Engineer: The target is a DUF86 domain-containing protein from Methanomicrobiales: MSEKRDLRIFLTDILNATDKIIRYNQEKDSSQNVSTDKDLEAIIYNLLVLGEATRSIPEDFREEHPEIPWKRMVGMRDKLIHQYWGMQQVTIWNTITRDIPDLREKIRKIIDNYSDRE

The starting minibinder is: MTRYEEIQERFMNALKEHNVYPREQIAAGELTEEEVYMPGGVSLESAPESFMLDSLEAKFDEILAKHGTSWDEVMEVHRAN

Predicted structure:
Amino acid sequence: MSEKRDLRIFLTDILNATDKIIRYNQEKDSSQNVSTDKDLEAIIYNLLVLGEATRSIPEDFREEHPEIPWKRMVGMRDKLIHQYWGMQQVTIWNTITRDIPDLREKIRKIIDNYSDRE
Amino acid sequence: MTRYEEIQERFMNALKEHNVYPREQIAAGELTEEEVYMPGGVSLESAPESFMLDSLEAKFDEILAKHGTSWDEVMEVHRAN
């Protein structure tokens, strides 16, 4: 398979995961307090998906985009695999959801520039 | 329940099981806390940059398979939804 087509797939995987996290966060804020383990699990699930997609991004591409915390995205996945249990919902929510909109914007710009060149 | 929801549920059940395995290995003296519980937070500002041990990655893959899924299936379903 073409590396360029594969790269777009993986970047899109990341973008879609950020969209889902933001959507879940907005839905919780509009209706209730953080109320269920299922809502938190959906956010954690998509953080893990985001990190897994990042593992497929080539190193030379990562070097072209130092504004993206690539290694920390993978490190976050690795840490959540072993330690997600027992974390305070409010702490996870505040920490993670503040960072995700900024990441989404950066990834979206990278994808847009990539598509424009083709 | 949609396939997306089913796969997410299988994955999260596997994750919960996997969280127990490293504790057992530490208690047995097979791993150290530092090898499993990396310092730092879970935010993009505070998360560690270290790689997970290959043996723990392989064990997680095994537990995912036990729960009827895989990273490949998770990512395939993610793309479809």

Analyst: Every structure and binding effect here is a computational prediction, not a measurement.

Engineer: How does Gln8Ile+Pro48Trp look for binding?

Analyst: Unremarkable, with predicted binding unchanged. In the binder's first helix, Ile8 keeps target Tyr45 but loses Ala42. In its long loop, Trp48 gives up proline's contact with target Lys79 and finds no steady partner. The starting design remains the baseline.

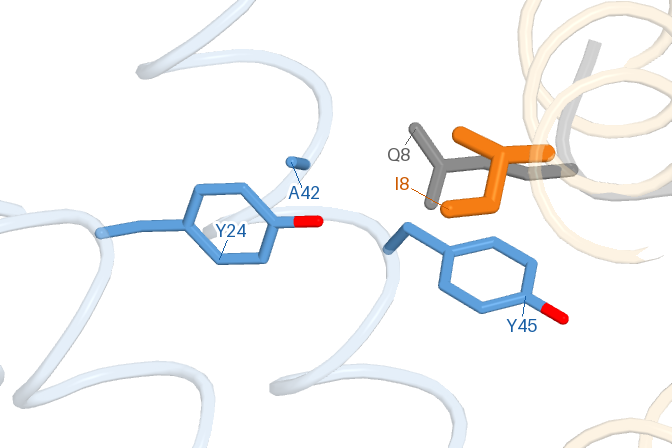
Gln8Ile beside target Ala42 and Tyr45, with the old side chain gray, the new orange and target residues blue. In every panel, a dashed line is a polar contact in that particular model; some don't hold up in repeat predictions, and the text doesn't count them.

Engineer: How would binding shift with Glu45His+Ser46His?

Analyst: It is predicted not to shift. Loop residue His45 turns a like-charge encounter with target Asp99 into a hydrogen bond, but loses a backbone bond to Arg72, perhaps an even trade. Position 46 only grazes target Arg72 either way.

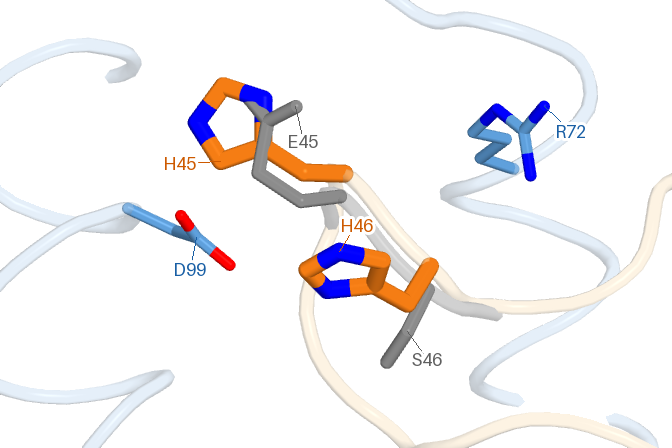
Glu45His+Ser46His near target Arg72 and Asp99.

Engineer: Report the expected outcome of Pro48Ser+Arg79Lys.

Analyst: Likely comparable to the baseline. Ser48 loses proline's contact with target Lys79. In the binder's third helix, lysine stays positive and preserves arginine's salt bridge to target Asp13 and contact with Ile9.

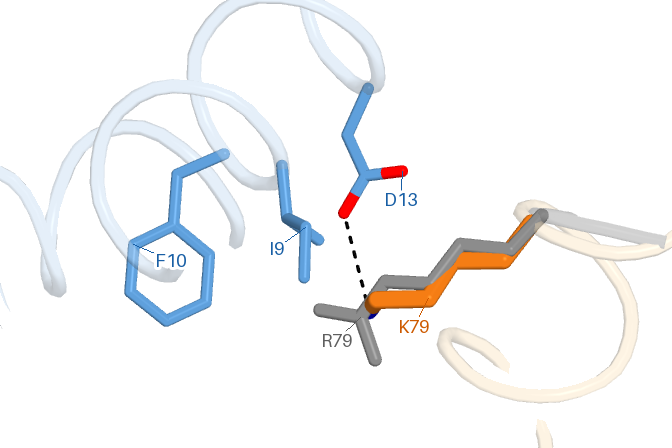
Arg79Lys near target Ile9 and Asp13.

Engineer: Does Gly40Gln+His78Met weaken or strengthen the association?

Analyst: Neither, in the prediction. Gln40 loses the loop's backbone bond from that position to target Lys79. Met78 cannot replace histidine's hydrogen bond to the target's Asp13 backbone, but still lies against Asn16, Ala17 and Val49. Both bonds appear dispensable.

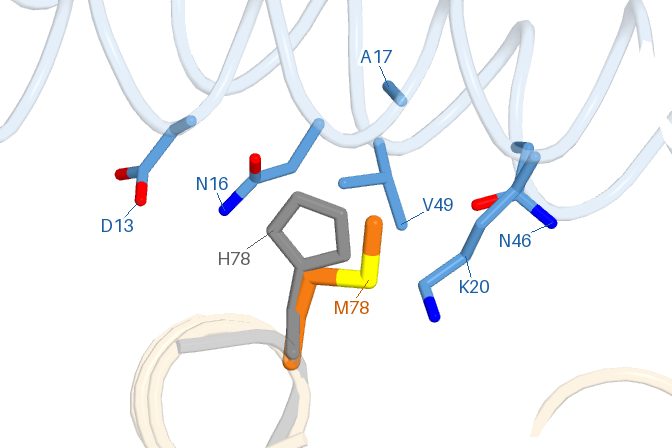
His78Met among target Asp13, Asn16, Ala17 and Val49.

Engineer: Should I prioritize Lys16Asn+Arg79Gln?

Analyst: No particular reason; computed binding is unchanged. The binder loses salt bridges to target Glu41 and Asp13, though Asn16 still touches Tyr84 and Gln79 hydrogen-bonds to Asp13. Neutral polar side chains seem sufficient here.

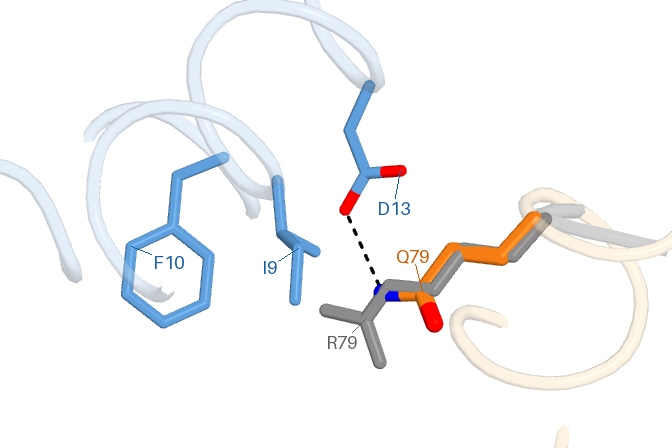
Arg79Gln near target Ile9 and Asp13.

Engineer: Would Asn19Glu+Phe51Tyr be a stronger or weaker candidate?

Analyst: Stronger, by prediction. Glu19, in the first helix, trades a hydrogen bond to the target's Ile81 backbone for one to Trp85. Where phenylalanine only skimmed target Asp78, loop residue Tyr51 rests against Asp78 and Lys79 and makes a backbone bond to Asp78. Either replacement could be responsible, and both enter the baseline.

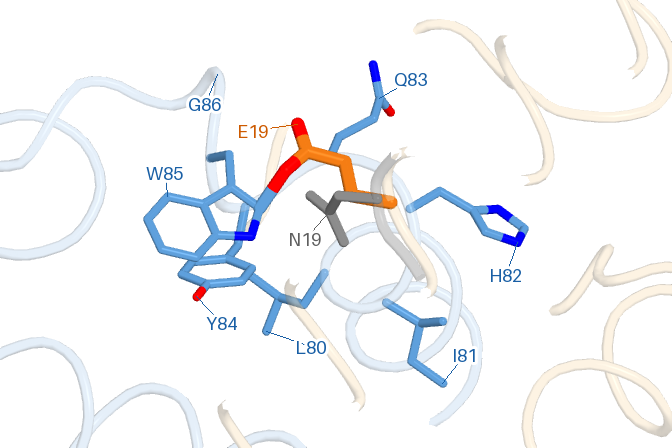
Asn19Glu beside target Ile81, Tyr84 and Trp85.

Engineer: How does Glu45Asn+Arg79Lys look?

Analyst: Unremarkable; modelled binding holds level. Asn45 removes the like charge near target Asp99 but loses the backbone bond to Arg72. Lys79 again maintains the binder's salt bridge to target Asp13.

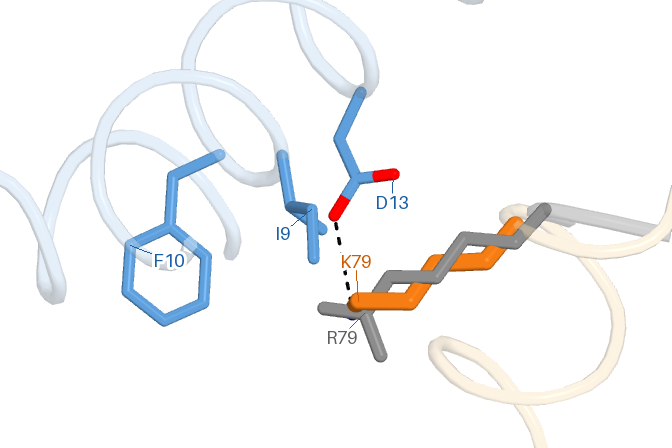
Arg79Lys beside target Ile9, Phe10 and Asp13.

Engineer: How would binding shift with Met38Ala+Phe60Met?

Analyst: No shift is expected. Loop position 38 bonds to target Lys79 through its backbone, which alanine also supplies. In the second helix, Met60 retains little of phenylalanine's contact with target Ile81, at no evident cost.

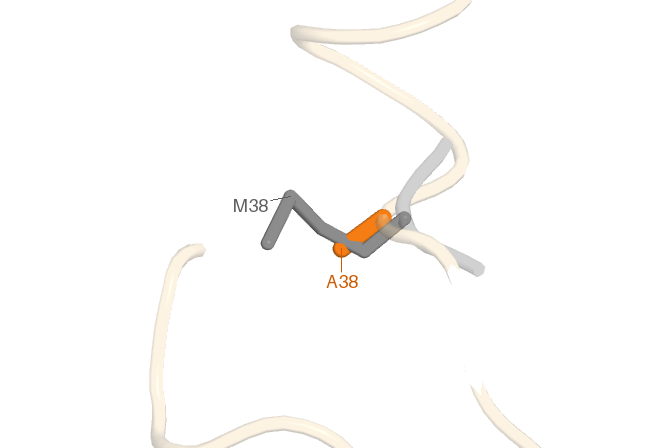
Met38Ala, with no target residue close enough to draw.

Engineer: Report the expected outcome of Pro39Glu+Glu57Trp.

Analyst: Likely impaired, so the baseline stays. Loop position 39 remains marginal to target Lys79. Glu57, in the second helix, forms salt bridges with target Arg55 and Arg77, despite nearby Glu52 and Asp78; tryptophan merely leans on Arg77. Losing that charge pairing is a plausible cause, though the replacements are not separated.

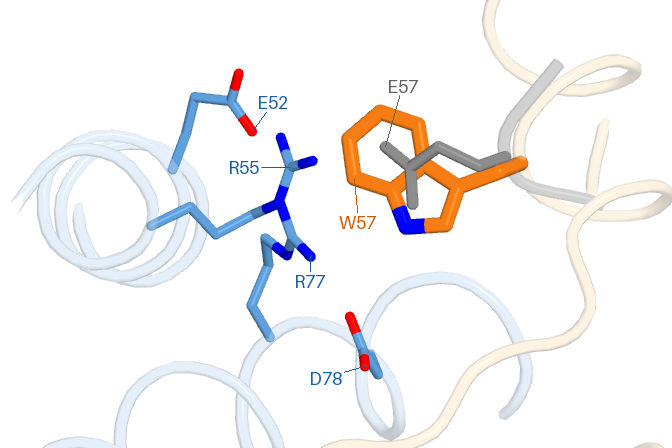
Glu57Trp among target Glu52, Arg55, Arg77 and Asp78.

Engineer: Does Glu19Asn+Pro22Leu weaken or strengthen the association?

Analyst: It is predicted to strengthen it. Restored Asn19 exchanges the bond to target Trp85 for bonds to the Ile81 and Tyr84 backbones. Leu22 reaches target His82, which proline scarcely met, and may also suit the first helix better. Both are carried forward alongside Tyr51, so the earlier gain need not have come from Glu19.

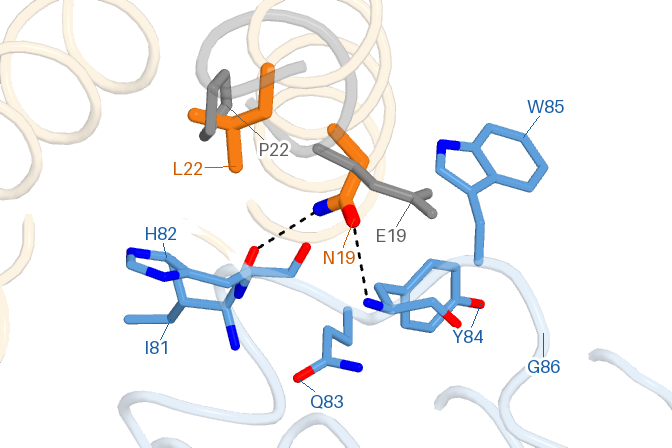
Glu19Asn+Pro22Leu near target Ile81, His82, Tyr84 and Trp85.

Engineer: Should I prioritize Met12Thr+Tyr51Leu?

Analyst: Not especially; predicted binding is unchanged. The shorter Thr12 keeps target Glu41 but loses Tyr45 and Tyr84. Binder Tyr51 only brushes target Asp78 in this baseline, and leucine is similarly peripheral, so the aromatic ring seems optional.

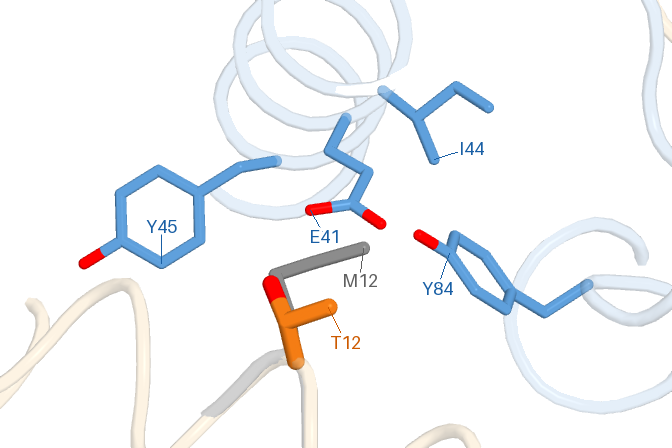
Met12Thr near target Glu41, Tyr45 and Tyr84.

Engineer: Would Glu49Leu+Phe60Ile be a stronger or weaker candidate?

Analyst: Weaker, the prediction suggests. Loop residue Leu49 adds target Arg62, Trp70 and Val74 to its Lys71 contact, but Ile60 loses Ile81, and binder Met38 loses its bond to target Lys79. Met60 also largely gave up Ile81 without penalty, so that loss alone is an incomplete explanation.

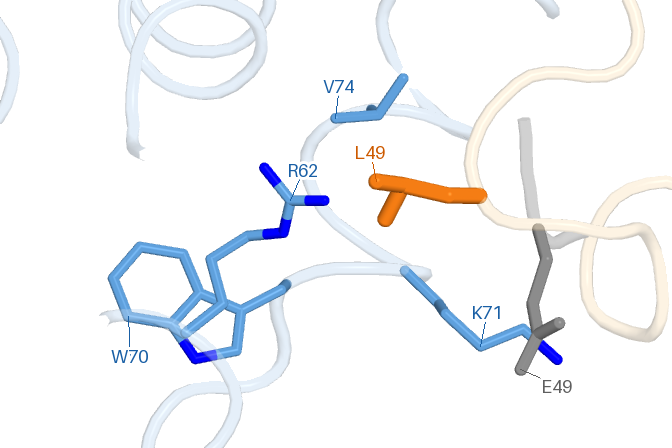
Glu49Leu near target Arg62, Trp70, Lys71 and Val74, with the old binder laid onto the new pose.

Engineer: How does Gln8Met+Arg23Trp look?

Analyst: Unremarkable, with no computed change. Met8 covers target Ala42 and Tyr45 as glutamine does. Trp23, further along the first helix, loses arginine's contact with target Trp85, which appears expendable.

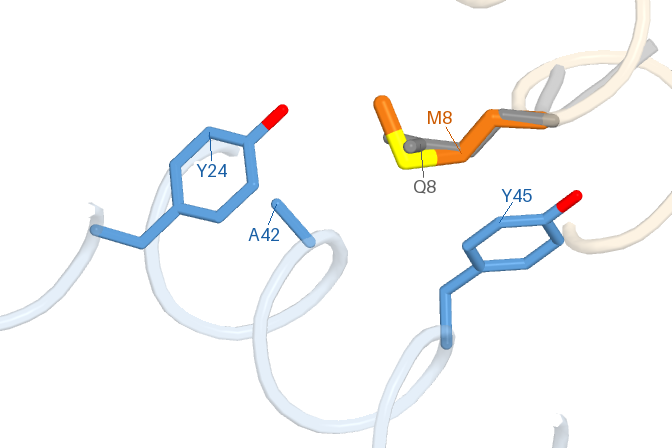
Gln8Met beside target Ala42 and Tyr45.

Engineer: How would binding shift with Leu22Pro+Glu49Arg?

Analyst: It is expected to weaken. Pro22 largely withdraws from target His82, and binder Val36 loses its backbone bond there. Arg49 loosens the contact with target Lys71, possibly through charge repulsion. This fits a useful role for Leu22 without isolating it.

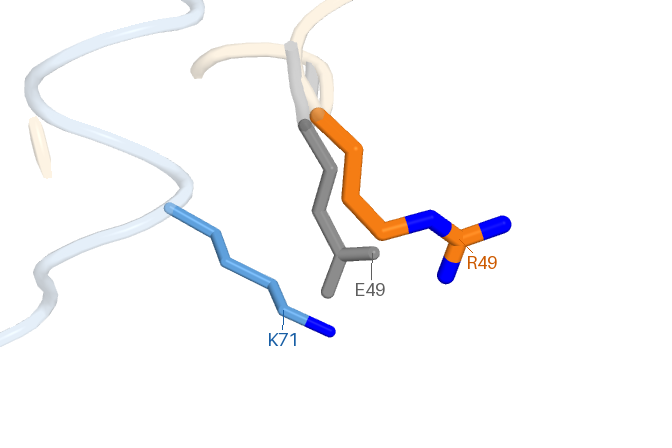
Glu49Arg near target Lys71.

Engineer: Report the expected outcome of Met12Phe+Leu44Gln.

Analyst: Likely impaired relative to the baseline. Phe12 swaps target Tyr45 for Ile44. Loop residue Leu44 nestles against target Pro69, Met73 and Met76 and makes a backbone bond to Asp99; polar glutamine loses all of these. Vacating that hydrophobic patch is the likelier cause.

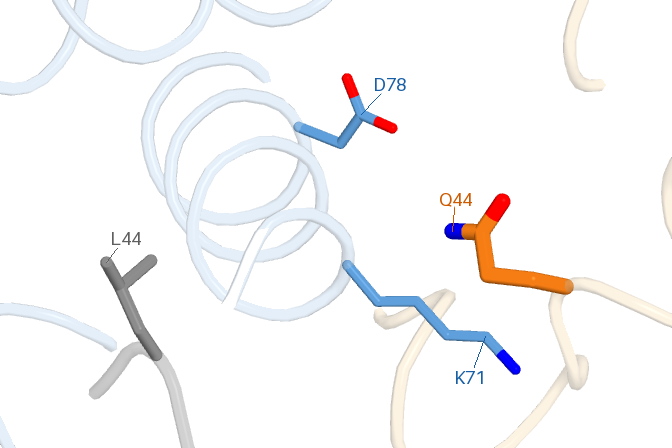
Leu44Gln with target Lys71 and Asp78, the old binder laid onto the new pose.

Engineer: Does Lys16His+Glu49Phe weaken or strengthen the association?

Analyst: Neither, as modelled. His16 substitutes a hydrogen bond for the salt bridge to target Glu41 and keeps Tyr84 and Trp85. Phe49 touches target Lys71 and Arg72, so the binder apparently needs no negative charge there.

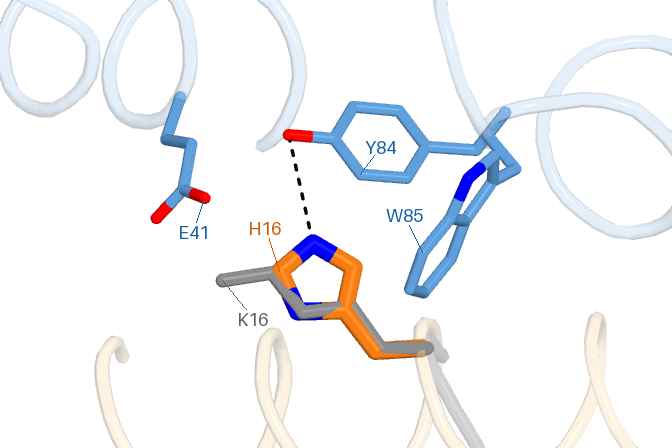
Lys16His beside target Glu41, Tyr84 and Trp85.

Engineer: Should I prioritize Arg79His+Asn81Tyr?

Analyst: Nothing argues for it; expected binding is unchanged. His79 hydrogen-bonds to target Asp13 in place of the salt bridge. At the binder's tip, Tyr81 lies against target Lys20 instead of making a backbone bond to it.

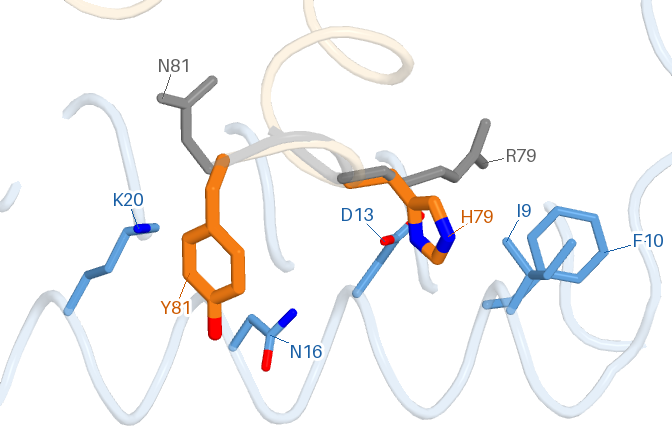
Arg79His+Asn81Tyr near target Ile9, Asp13 and Lys20.

Engineer: Would Phe11Asn+Leu44Arg be a stronger or weaker candidate?

Analyst: Weaker, by prediction. Asn11, in the first helix, keeps target Tyr45 but loses Leu48. Charged Arg44 leaves the hydrophobic patch and makes no lasting contact. That echoes Gln44, although losing the phenylalanine may also contribute.

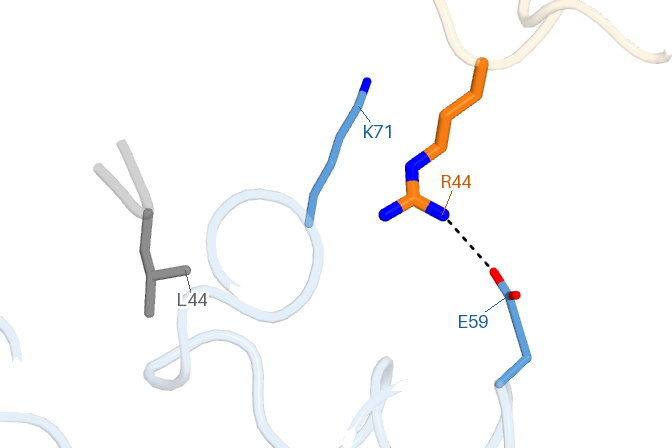
Leu44Arg with target Glu59 and Lys71, the old binder laid onto the new pose.

Engineer: Which design comes out best?

Analyst: The starting design with Pro22Leu+Phe51Tyr, which has a confidently modelled interface and is predicted to bind better than the start: MTRYEEIQERFMNALKEHNVYLREQIAAGELTEEEVYMPGGVSLESAPESYMLDSLEAKFDEILAKHGTSWDEVMEVHRAN

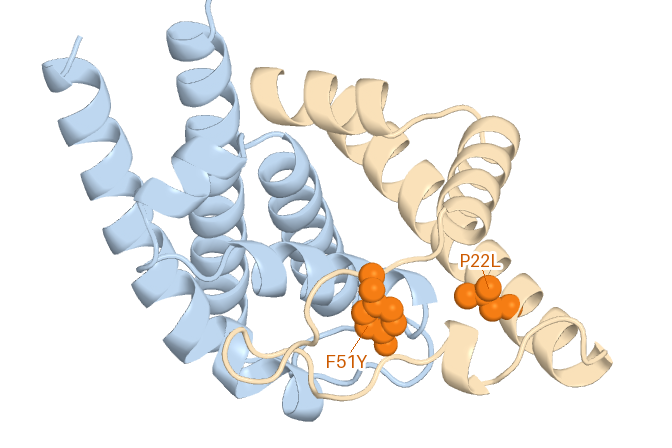
The final complex, with the target pale blue, the binder pale orange and side chains differing from the start as orange spheres.

Engineer: What does this target want from a binder?

Analyst: The predictions favor a hydrophobic side chain like leucine at binder position 44, against target Pro69, Met73 and Met76, and an acidic one at 57, facing target Arg55 and Arg77. They also favor binder Leu22 against target His82, with Asn19 bonding to the nearby target backbone. Binder Phe11 and Phe60 are prudent to keep against target Leu48 and Ile81. All of this is inferred from paired replacements.

There is more freedom at binder positions 16 and 79, where several polar side chains serve, and at 8, 48 and 51. The predictions argue against polar or charged residues at binder position 44, tryptophan at 57 and, more tentatively, proline at 22 or arginine at 49.